# Side-chain replacements in a minibinder against ribosome-binding factor A

The target was ribosome-binding factor A from the Patescibacteria group, possibly a single domain of the protein.

Target sequence: MPYRLAKTNELIKQELGKIIFREEEFGQGILLTILDVKSSVNLRDAAITISVLPSLKGEEVLKQLTARIGFLQHQLNKTLNMHPVPRIRFVLNNTKETSQNLDILLNKLKSEDVHD

Starting minibinder: MNEDDRELLEIAQEFYIAIKRQFKEYIRNGKNEEDAKEILRLIKIYALRFARKVRRIKEPTPKALEIEDHVANYAENLHRYITSELEEVRRRQ

Predicted starting complex, target first:
Amino acid sequence: MPYRLAKTNELIKQELGKIIFREEEFGQGILLTILDVKSSVNLRDAAITISVLPSLKGEEVLKQLTARIGFLQHQLNKTLNMHPVPRIRFVLNNTKETSQNLDILLNKLKSEDVHD
Amino acid sequence: MNEDDRELLEIAQEFYIAIKRQFKEYIRNGKNEEDAKEILRLIKIYALRFARKVRRIKEPTPKALEIEDHVANYAENLHRYITSELEEVRRRQ
């Protein structure tokens, strides 16, 4: 069960991230990324944790995504090859916990493109 | 918010704008390999530019670290997405 749940969460993160990137526009200078997807064990529901920059725009973005949730759910259902697809909901990341994966990505990019 | 934080945010915003514009071209041009590769190159350029700015900050504020974390997640997610697009384009050839 945990391995199937983790695979489902990753598929949702990837596919929903693509849909939002293609279909949603936020105000000037507002950036959104998906940090985490947490599905219930029965795969009925999935919580989508988002990060918004600048953080003071977080509630505005959450409101927009929630208002469009039917459209986003429909697009997700069309792309995922599973039945049922979890019902999504968006949650703002209000914690100050950080992921330090930028260093890993940047080291890879520096070794390929730039010698500084 | 101090000047370093503002500059980091501006780079992040430029990143978003550049990538969205190039992605719209990728879609408009029918999802070809060259456009997908261009998006990947832009992700690298902006991630490196952002990293250079962060490294020049002697004592980053909590806000600067928050911006860095967001940009790292954004760049990684986008890189993974566009890599999967490129694989799909190559498969269709």

All structures and outcomes here were predicted by computer, and none was tested experimentally.

## Contacts along the first and third helices

Replacing Gln13 with Asn in the binder's first helix left predicted binding unchanged. The shorter amide still lay against the target's Gly29 and hydrogen-bonded to its backbone, so the extra length seemed unnecessary. The starting sequence remained the working design.

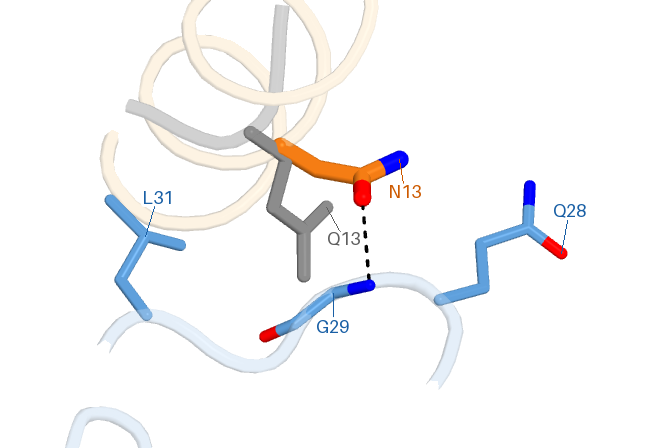
Gln13Asn near target Gln28, Gly29 and Leu31, with the old side chain gray, the new one orange and target residues blue. Throughout, dashed lines are the polar contacts of just the one model drawn; the text goes by what most predictions agree on, which may be fewer bonds.

Arg80Gln, in the third helix, was predicted to be harmless. Arginine had formed a salt bridge with target Glu10, whereas the neutral glutamine found no lasting partner. That charge pair apparently contributed little.

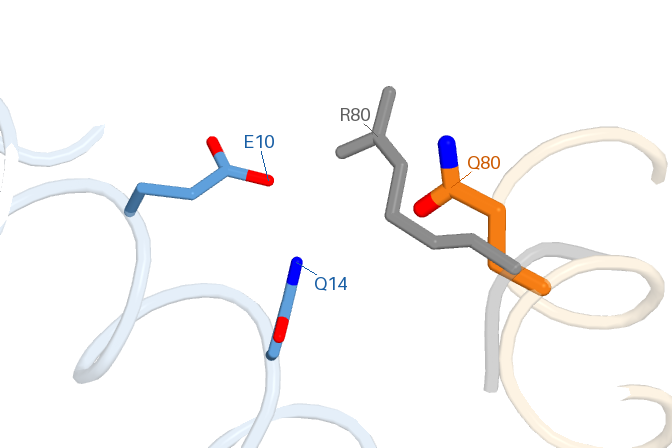
Arg80Gln beside target Glu10 and Gln14.

The charge reversal Glu76Lys, on the same helix, was computed to be neutral. Glutamate had only grazed target Leu105, while lysine rested against it, plausibly through its hydrocarbon stem. Elsewhere, binder Ser84 lost its hydrogen bond to target Lys18.

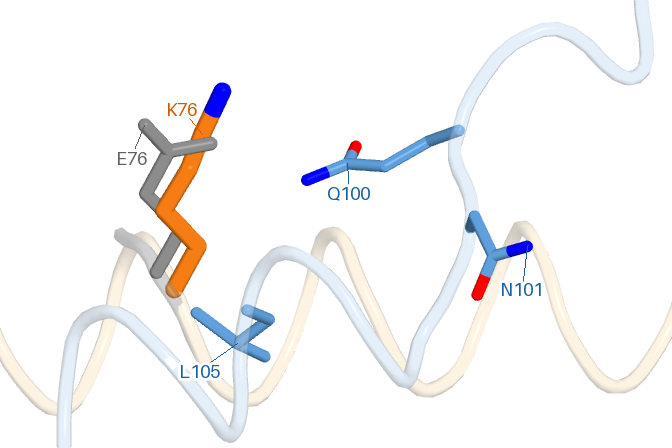
Glu76Lys with target Gln100, Asn101 and Leu105.

Ile19Leu made no appreciable difference to the score. Isoleucine had leaned on target Phe21 from the first helix, and its differently branched isomer did not keep that contact. Other binder residues also touched this ring, which may have made the loss tolerable.

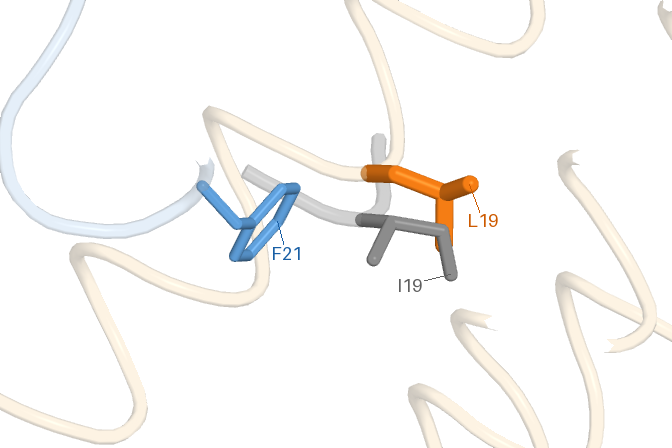
Ile19Leu next to target Phe21.

Predicted binding also held steady with Asp69His. From the third helix, both side chains contacted Thr98 in a target loop, but histidine gave up the hydrogen bond to the backbone of target Ser99. Neither that bond nor the negative charge appeared essential.

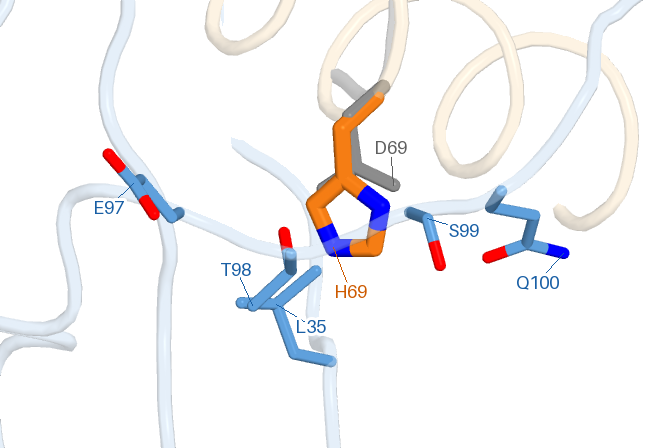
Asp69His among target Leu35 and the stretch from Glu97 to Gln100.

Phe23Tyr, in the first helix, was superior by the score and entered the working design. Tyrosine preserved the aromatic packing on target Phe21 and Arg22. Its hydroxyl may suit a site beside a charged side chain, although it made no identified hydrogen bond. Elsewhere, binder Tyr81 lost contact with target Phe21 and gained it with Gln14, to which the backbone of binder Arg80 now hydrogen-bonded. The contacts did not single out a cause for the gain.

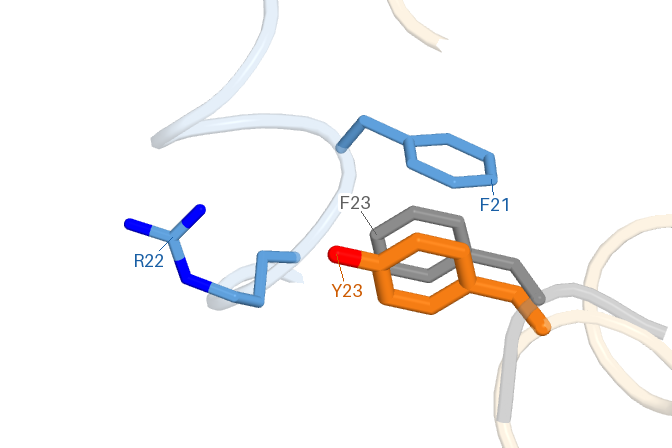
Phe23Tyr against target Phe21 and Arg22.

## The side facing the target's C-terminal helix

With Glu68Ile in the third helix, the variant scored about level with the working design. Both residues packed against target Leu102. A hydrophobic side chain might seem the better partner for leucine, but the glutamate's carbon stem may already have sufficed.

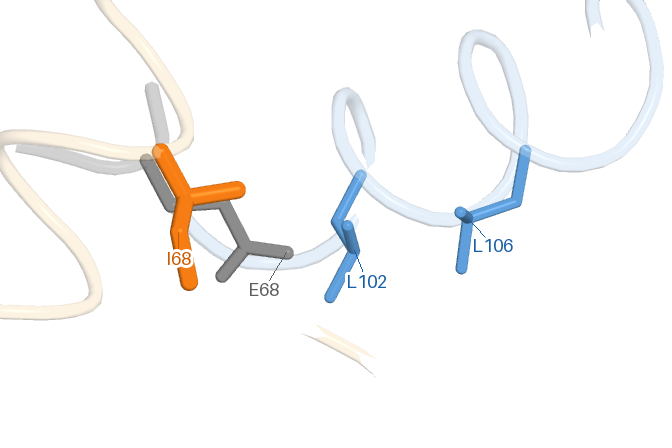
Glu68Ile near target Leu102 and Leu106.

Lys44Pro, in the second helix, was predicted to be harmless. Lysine had lain against target Leu109, while proline only brushed Leu106 and Leu109. Proline lacks a backbone NH and often disrupts helices, so this tolerance should not be assumed elsewhere.

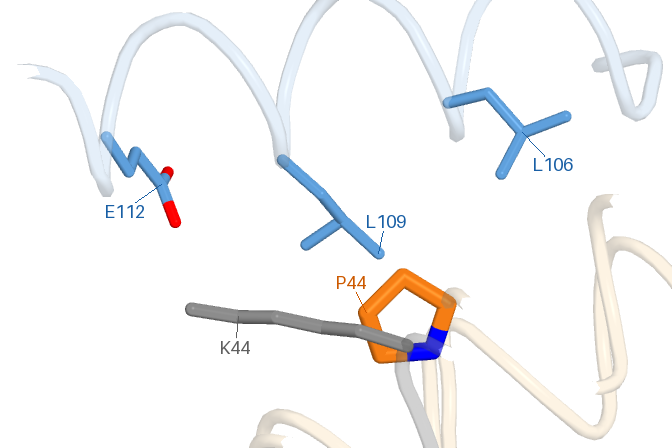
Lys44Pro with target Leu106, Leu109 and Glu112.

Leu48Trp, also in the second helix, had no clear effect on predicted binding. Neither leucine nor the much larger tryptophan made persistent contact with the target, so the added bulk provided no new packing.

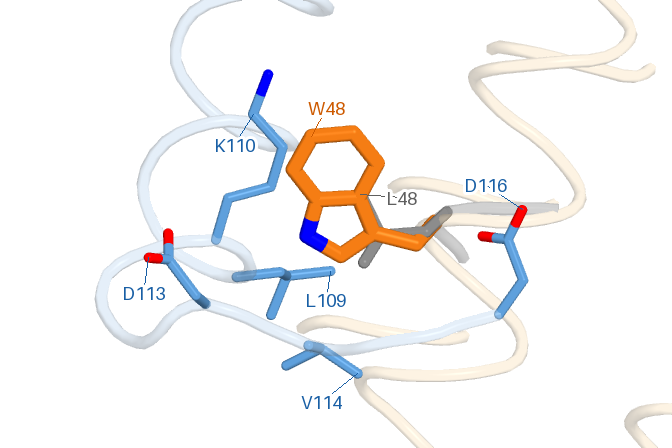
Leu48Trp and target Leu109, Lys110, Asp113, Val114 and Asp116.

Glu76Ala was computed to be neutral. In the working design this glutamate now packed on target Leu105, whereas alanine scarcely reached Leu105 or Gln100. Together with the earlier lysine variant, this suggested that neither charge nor length mattered much here.

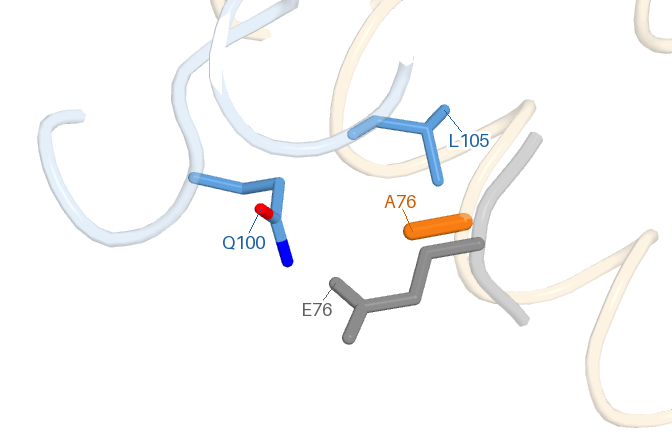
Glu76Ala near target Gln100 and Leu105.

## The target's strands and the Lys18 region

Removing a hydroxyl from the third helix with Tyr74Phe left the score essentially where it was. The ring stayed on target Leu31 and Thr33, and although it lost Leu32, binder His70 picked up that contact. The ring therefore seemed more relevant than its polar tip.

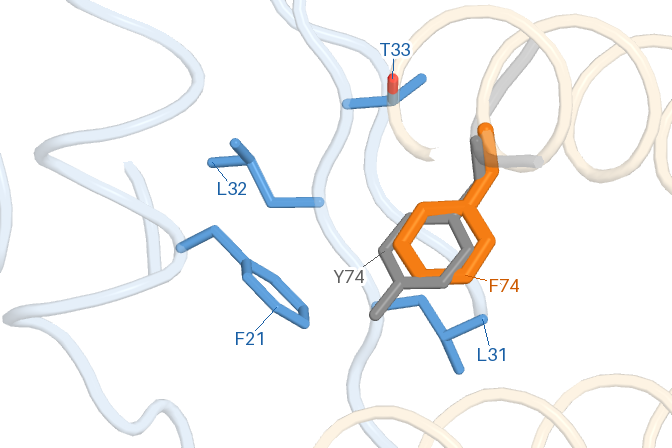
Tyr74Phe with target Phe21, Leu31, Leu32 and Thr33.

Ser84Ala reduced predicted binding and was not kept. Serine, late in the third helix, had hydrogen-bonded to target Lys18; alanine, with no hydroxyl, hardly touched it. Binder Arg80 and Tyr81 also lost their contacts with target Gln14. Since the Lys18 bond had vanished without penalty in the Glu76Lys variant, the cost may have come from this wider loosening.

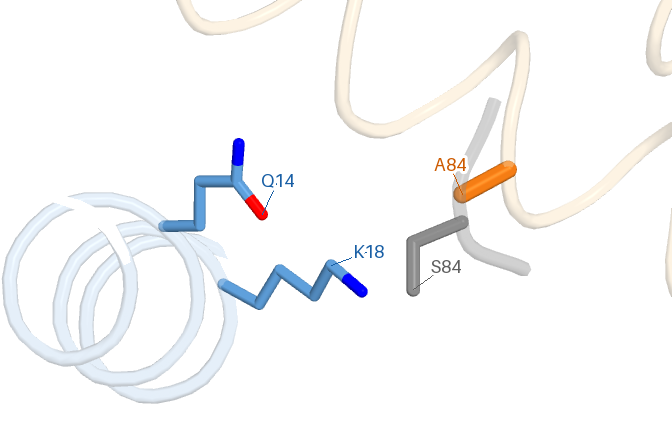
Ser84Ala beside target Gln14 and Lys18.

One position along, Glu85Lys was predicted to be very harmful and was discarded. Glutamate had sat just within reach of target Lys18 and Arg22, both positively charged. With lysine, the binder could no longer be placed reliably on the target, so no new contacts could be read. Repulsion from the added positive charge was a plausible cause.

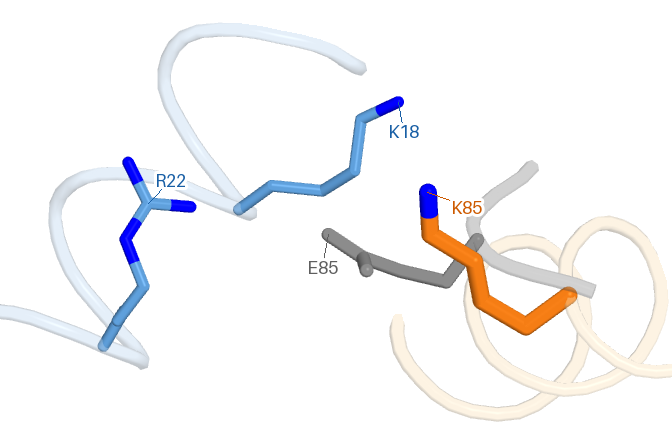
Glu85Lys with target Lys18 and Arg22.

Tyr16His, in the first helix, improved predicted binding and joined Tyr23 in the working design. Histidine retained the packing on target Leu31 but lost tyrosine's hydrogen bond to target Glu25. Meanwhile, binder Gln13 regained its bond to the backbone of target Gly29, and binder His70 touched target Leu32. The smaller ring may have let its neighbors settle closer, but both contacts had also appeared in variants that were no better, leaving the explanation uncertain.

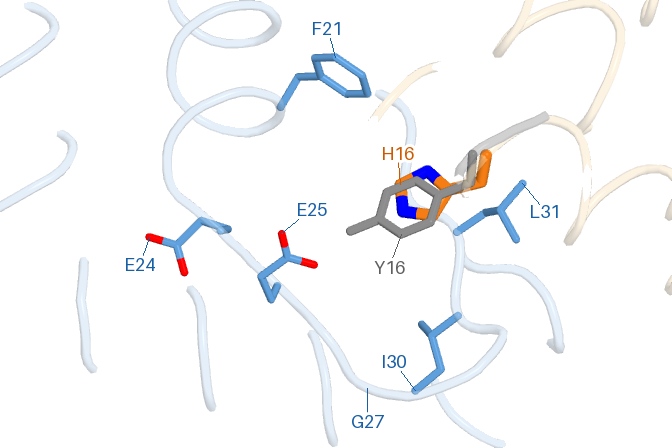
Tyr16His among target Phe21, Glu24, Glu25, Gly27, Ile30 and Leu31.

The third-helix replacement Ile67Leu was neither superior nor inferior by the score. Both isomers packed on Leu53 in a target strand, suggesting that this hydrophobic contact did not depend on where the side chain branched.

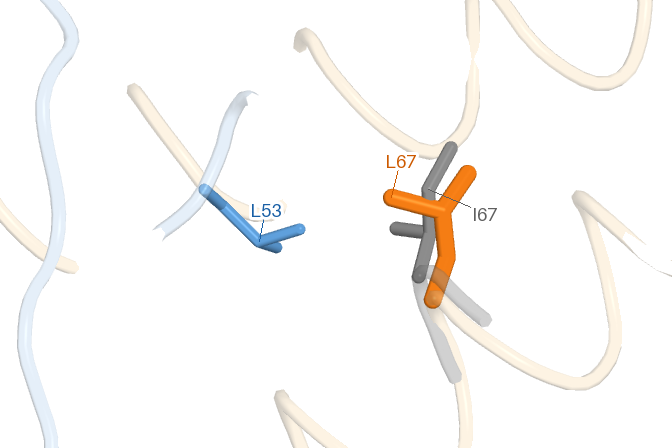
Ile67Leu against target Leu53.

His70Phe was computed to be favorable and was carried into the working design. From the third helix, histidine had covered target Leu31, Leu32, Ser51, Val52 and Leu53 and hydrogen-bonded to Ser51. Phenylalanine gave up that bond but kept the packing and extended it to Thr33. A nonpolar ring probably suited this largely hydrophobic strand surface better, as it is less costly to remove from water. Hydrogen bonds also appeared from binder Glu66 to target Ser55 and from binder Ser84 to target Gln14.

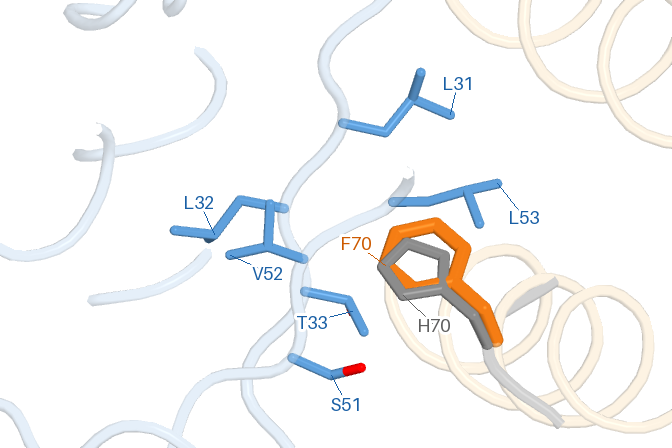
His70Phe over target Leu31, Leu32, Thr33, Ser51, Val52 and Leu53.

Glu85His left predicted binding unchanged and was not adopted. By this stage the glutamate both packed on target Lys18 and formed a salt bridge with it; histidine, usually uncharged, kept only the packing. The negative charge thus seemed dispensable, supporting the inference that lysine's positive charge had caused the earlier failure.

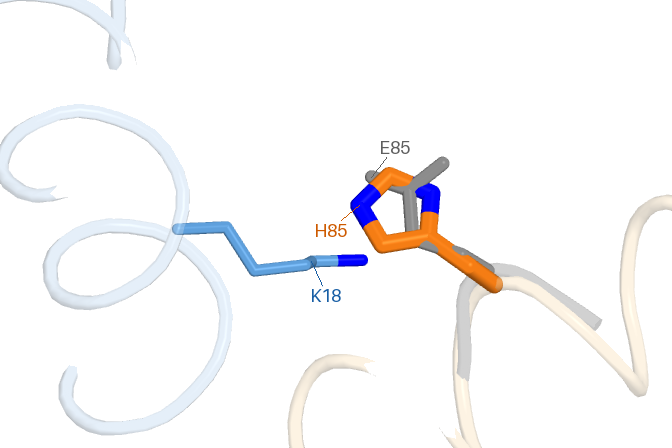
Glu85His beside target Lys18.

## The interface as a whole

The best design combined Phe23Tyr, Tyr16His and His70Phe. It was far superior to the starting design by the score, and its interface was modelled with confidence.

Final minibinder: MNEDDRELLEIAQEFHIAIKRQYKEYIRNGKNEEDAKEILRLIKIYALRFARKVRRIKEPTPKALEIEDFVANYAENLHRYITSELEEVRRRQ

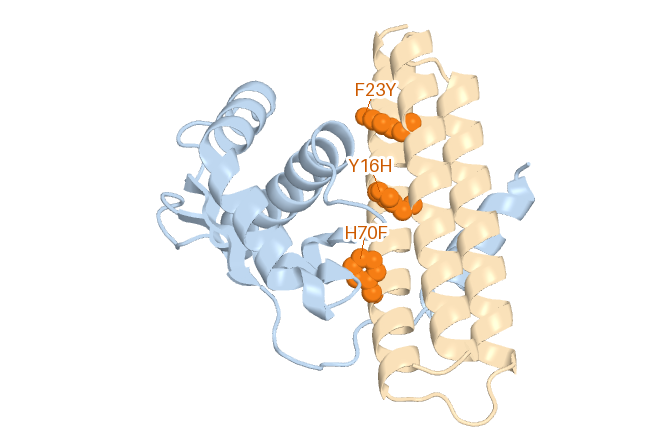
The final complex, with the target pale blue, the binder pale orange and the changed side chains as orange spheres.

The predictions favor a binder that covers the target's strand surface, Leu31 to Thr33 and Ser51 to Leu53, with nonpolar side chains. In the binder, that means phenylalanine at 70, tyrosine or phenylalanine at 74, and isoleucine or leucine at 67. They also prefer histidine to tyrosine at binder position 16, beside target Leu31, and tyrosine to phenylalanine at 23, against target Phe21 and Arg22. Binder Asn77 hydrogen-bonded to target Thr33 and the Ile34 backbone in both the starting and final models, though its importance was not tested.

Near target Gln14 and Lys18, the predictions favor a small hydrogen-bonding serine at binder position 84 and an acidic or neutral residue at 85, such as glutamate or histidine. They argue against alanine at 84 and, most strongly, against lysine at 85. The replacements tried at binder positions 13, 19, 44, 48, 68, 69, 76 and 80 made little predicted difference, so added bulk or hydrophobicity facing the target's C-terminal helix offered no expected gain.